Side-chain substitutions in a minibinder against a UPF0102 protein

A tryptophan, the only one in the binding site, sits on a helix of the UPF0102 protein HMPREF0043_01988 from Actinomycetaceae. This target offers a binder three surfaces: that helix, a strand near the C-terminus, and an N-terminal loop.

Target sequence: MSFTVPALSVDAGARELGEWGEEVAARLLTAHGYAVLARNWRCRHGELDIVASAPAASTVVGVEVKTRRKGGRVGAIEAVSPEKAARLRRLLAAWADEHDARCDRLRVDLLAITVDDAGECLVEHVEGLS

Starting minibinder, 69 residues: MKIKQIIISLRSGSLILRFDNGDWLEIRYDSFDPNDLDPDSIKKYLEDRYSDDGVDIDLIASVFLALIN

Every complex described here is modeled, and every binding outcome is a prediction drawn from those models rather than a measurement.

At the start, the binder's first strand pairs with the target's strand, with backbone hydrogen bonds from binder I6 and I8 to target V123 and C121. The binder's second helix lays L59, S62, V63, A66 and L67 against target R27, L28, A31 and H32. Each candidate is made from, and compared with, the best design so far, called the working design. Substitutions always refer to the binder.

1. Q5N with N69Q appears neutral for predicted binding. On the first strand, the shorter asparagine still rests on target L122 but loses the glutamine's packing and hydrogen bond with target E124. At the C-terminus, N69 grazes target T4, whereas Q69 grazes F3 and R27. The E124 bond may be dispensable, or offset by new contacts from binder L10 and Y29 to target W20 and V5. Neither substitution is kept.

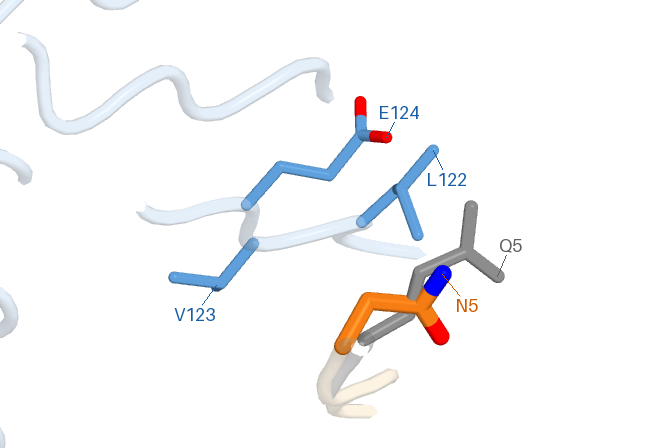
Q5N beside target L122, V123 and E124, with the old side chain gray, the new one orange and target residues blue. Throughout, dashed lines are the polar contacts of just the one model drawn; only those that persist from model to model count as bonds in the text.

2. I'd call N69Q alone neutral for modeled binding. The extra methylene lets the terminal residue brush target R27 as well as T4, but such glancing contacts probably bury little surface. The starting sequence remains the working design.

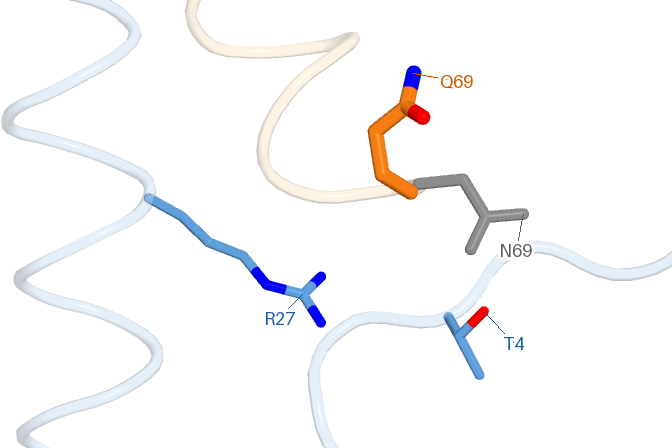
N69Q with target T4 and R27.

3. With R11M and L67T in place, the binder is predicted to bind less well. Previously, loop residue R11 lies against target A118, while helical L67 meets target L28 and forms a backbone hydrogen bond with V5. The candidate has no reliable placement on the target. Small, polar threonine may be a poor partner for a leucine, but its effect cannot be separated from the loss of arginine. Both are dropped.

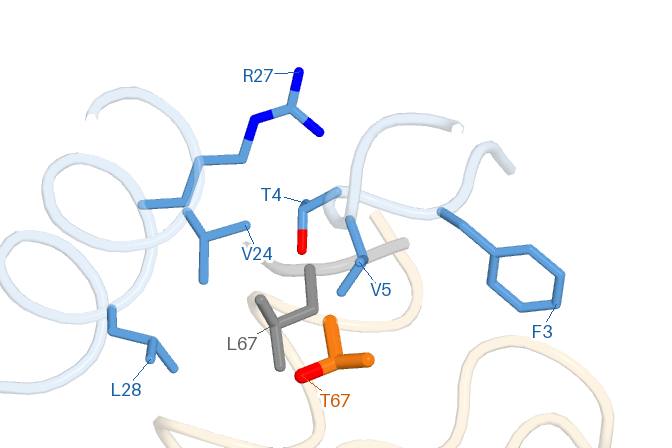
L67T among target V5, V24, R27 and L28.

4. Y29F with N69Q appears to boost predicted binding. Loop residue 29 sheds its hydroxyl and stays against target F3, Q69 again brushes target T4 and R27, and binder I8 replaces L10 against target C121. Since N69Q alone is neutral, the gain probably depends on Y29F, perhaps because a less polar ring better suits a phenylalanine neighbor. This candidate becomes the working design.

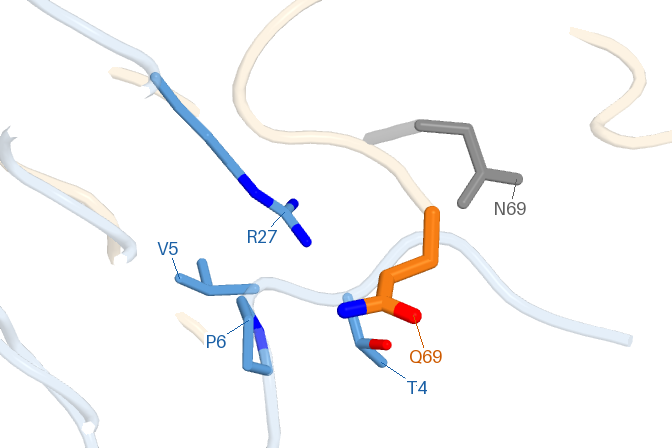
N69Q near target T4, V5, P6 and R27.

5. I'd call L67I with I68H a heavy loss for predicted binding. These helix residues originally cover target L28 and F3, respectively, and no dependable complex emerges after the change. Isoleucine branches close to the backbone and histidine is more polar than the residue it replaces, so either could disturb the hydrophobic fit. The working design stands.

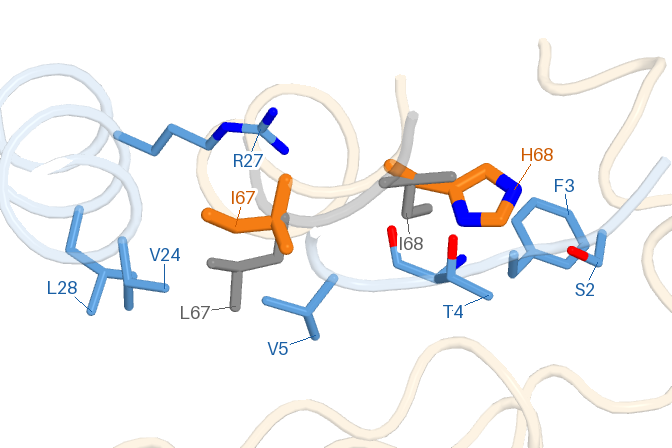
L67I and I68H laid onto the earlier design's pose, near target F3, V5, R27 and L28.

6. With F32M in place, the binder is expected to bind far worse. Binder F32 extends from a loop to meet target F3, whereas the methionine version cannot be placed with confidence. A flexible chain is apparently no replacement for a flat, rigid ring here, although both are hydrophobic. F32 stays.

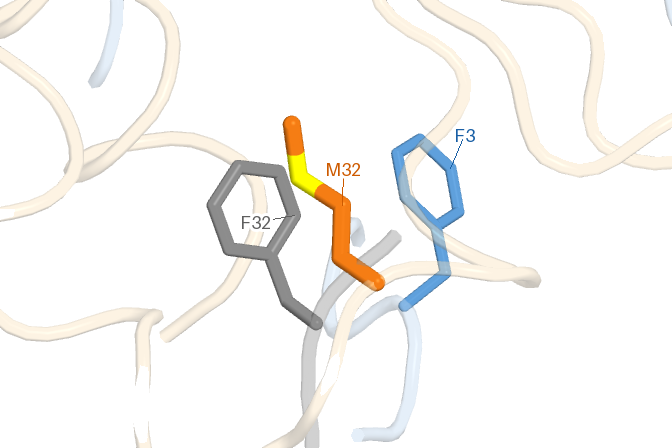
F32M beside target F3.

7. L67M appears to compromise modeled binding severely. Leucine sits against target L28, while methionine leaves the whole binding arrangement uncertain. This single substitution shows that position 67 is sensitive in its own right. Together with the threonine and isoleucine candidates, it suggests a need for leucine's particular shape, and L67 is retained.

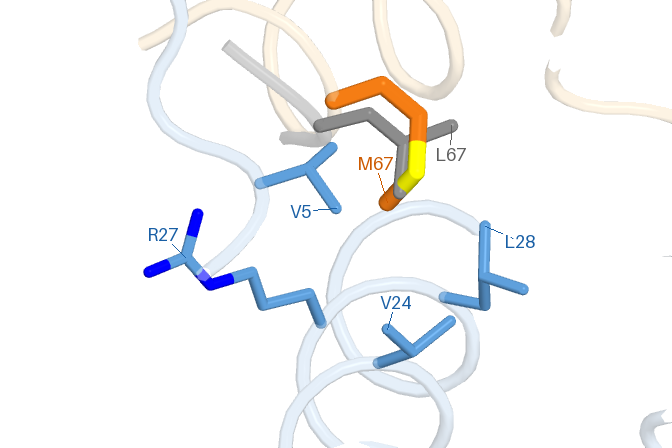
L67M with target V5, V24, R27 and L28.

8. I'd call Q69M neutral for predicted affinity. Methionine skims target T4 and R27 just as glutamine does. A side chain so lightly engaged presumably gains little by becoming hydrophobic, and the working design keeps Q69.

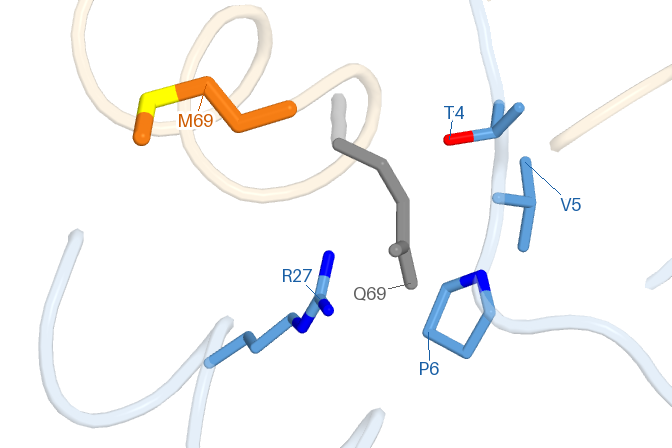
Q69M near target T4, V5, P6 and R27.

9. With L10M and V63A in place, computed binding is far worse. Beforehand, L10, in the loop after the first strand, touches target G119, and helical V63 touches target A31. No trustworthy model shows the new contacts. Alanine may leave a gap between the helices, though the methionine could also be responsible. Neither is carried forward.

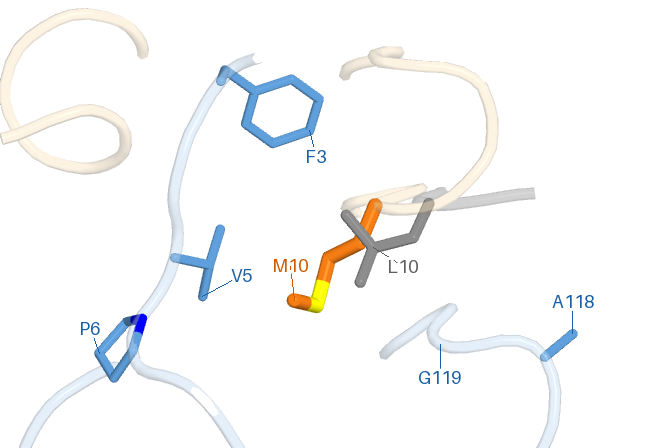
L10M among target F3, V5, A118 and G119.

10. N35T with L37I appears to leave predicted binding about the same. In this binder loop, N35 grazes target M1 and L37 leans on target F3, but neither replacement holds a steady contact. Elsewhere, binder L10 replaces I8 against target C121, and binder L67 gains a backbone hydrogen bond to target V5. The losses may be minor or simply balanced by the gains. The working design is unchanged.

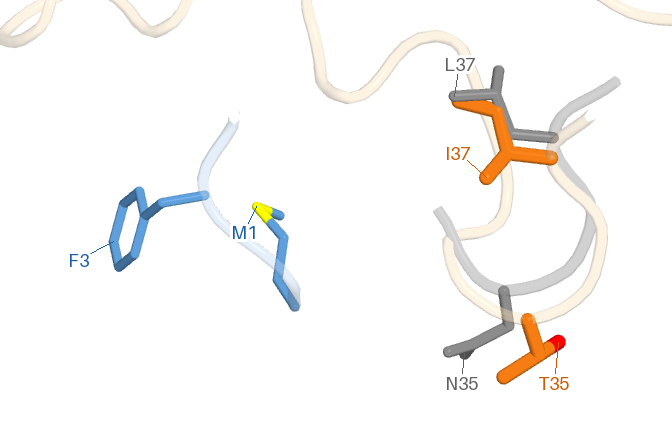
L37I and N35T with target M1 and F3.

11. I'd call I6V with F32I a large setback for modeled binding. Binder I6 contacts target L28 and pairs its backbone with V123, while binder F32 meets target F3. The candidate finds no convincing bound position. Losing the ring is a plausible cause, given F32M, but shortening the strand residue may contribute. Both are discarded.

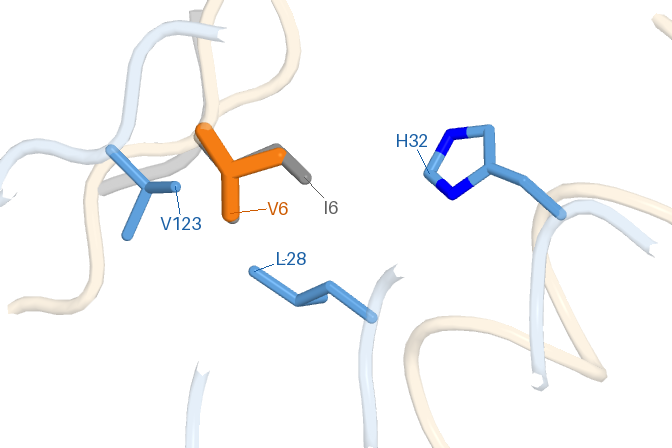
I6V beside target L28, H32 and V123.

12. With V63I in place, the binder is predicted to bind far better. Valine reaches target A31, whereas isoleucine, one carbon larger, reaches H32 too. Binder L10 and F29 gain contacts with target C121 and T4, while binder Q5 and I6 lose theirs with target E124 and L28. Fuller packing between the helices seems to outweigh those losses, and V63I joins the working design.

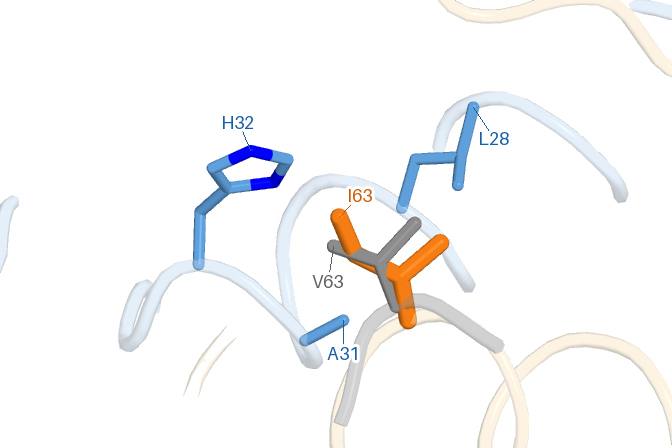
V63I with target L28, A31 and H32.

13. Q5N with S62A appears to improve predicted binding. Each position keeps its partner, target L122 and A31 respectively, while binder I8 gains target V24 and binder F29 loses target T4. Alanine favors a helix more than serine does and offers A31 a nonpolar neighbor. That may explain the gain, but neither substitution is tested alone. Both are carried forward.

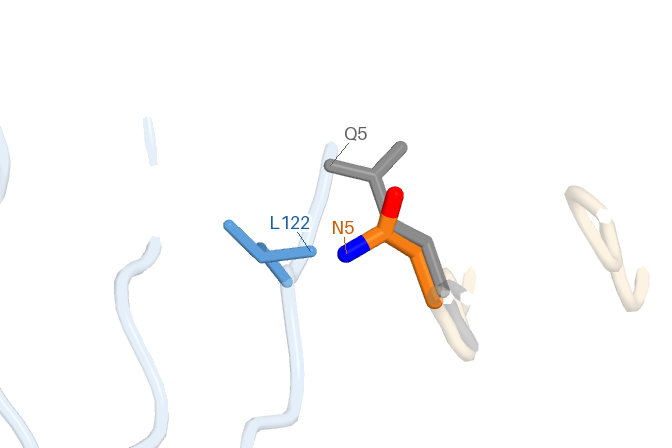
Q5N beside target L122.

14. I'd call L10F with I68V a loss for computed binding. F10 keeps the contact with target C121 and the backbone hydrogen bond to G119, but trades packing against target L8 and G119 for A7 and W20. V68 loses the backbone hydrogen bond to target T4 and only skims F3 and T4. Among other shifts, binder I6 regains target L28, while binder I8 and F29 part from target V24 and V5. Reaching the tryptophan apparently does not repay the combined disturbance, and neither substitution is kept.

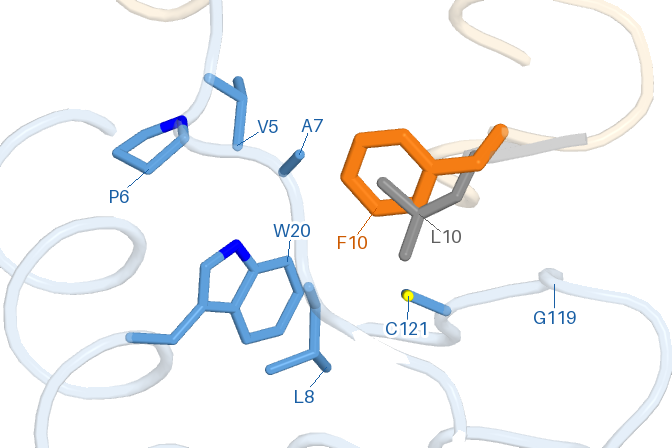
L10F among target A7, L8, W20, G119 and C121.

15. With L59F and L67I in place, expected binding falls sharply. In the working design, L59 lies against target H32, and L67 rests on target L28 while hydrogen bonding through its backbone to V5 and R27. The candidate's placement is too uncertain to yield contacts. The result fits the earlier sensitivity of position 67, so it says little about phenylalanine at 59. Both leucines stay.

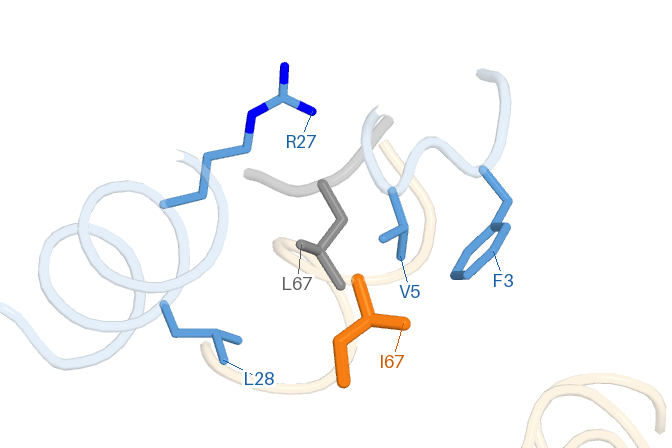
L67I near target F3, V5, R27 and L28.

16. A62F appears to weaken predicted binding. Both side chains touch target A31, so the contacts do not explain the difference. A bulky ring may fit less easily between the helices than serine or alanine does. A62 is retained.

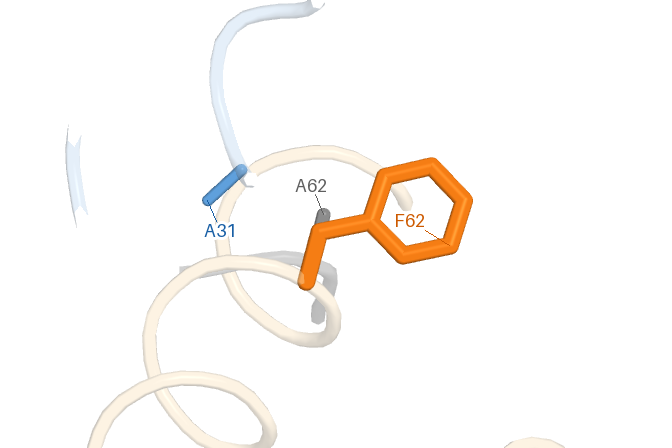
A62F beside target A31.

The best design overall is candidate 13, which carries Q5N, Y29F, S62A, V63I and N69Q. Its interface is modeled with confidence, and it is predicted to bind far better than the start.

Final sequence: MKIKNIIISLRSGSLILRFDNGDWLEIRFDSFDPNDLDPDSIKKYLEDRYSDDGVDIDLIAAIFLALIQ

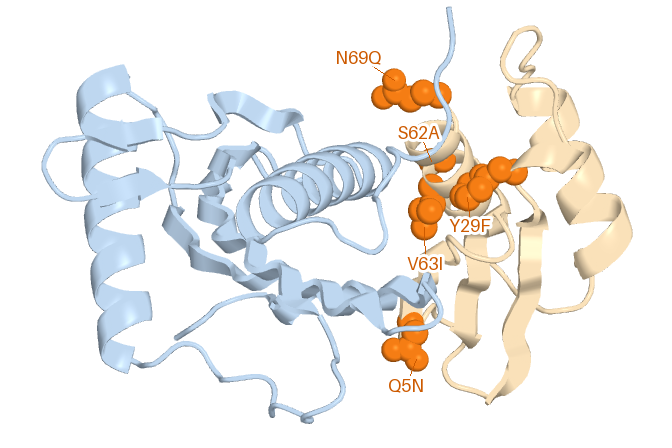
The final complex, with the target pale blue, the binder pale orange and side chains that differ from the start as orange spheres.

Against this target, the predictions favor a binder that engages all three surfaces. Along the strand, binder I6, I8 and L10 make backbone hydrogen bonds to target V123, C121 and G119, with the aliphatic side chains of I7, I8 and L10 covering target L122, V24 and L8. Target E120 takes a hydrogen bond from binder S9 and forms a salt bridge with binder R11. Toward the target's N-terminal loop, phenylalanine is favored at binder positions 29 and 32, although F32 is not among the final contacts. Binder residues 67 to 69 hold that loop through their backbones, and the side chain at 69 seems to matter little.

Facing the target's helix, the predictions favor nonpolar side chains of closely matched size: isoleucine at binder position 63 alongside L59 against target H32, a small residue at 62 against target A31, and leucine at 67 against target L28. They argue against bulk at 62, removing the ring at 32, and replacing L67, even with a hydrophobic residue of similar size.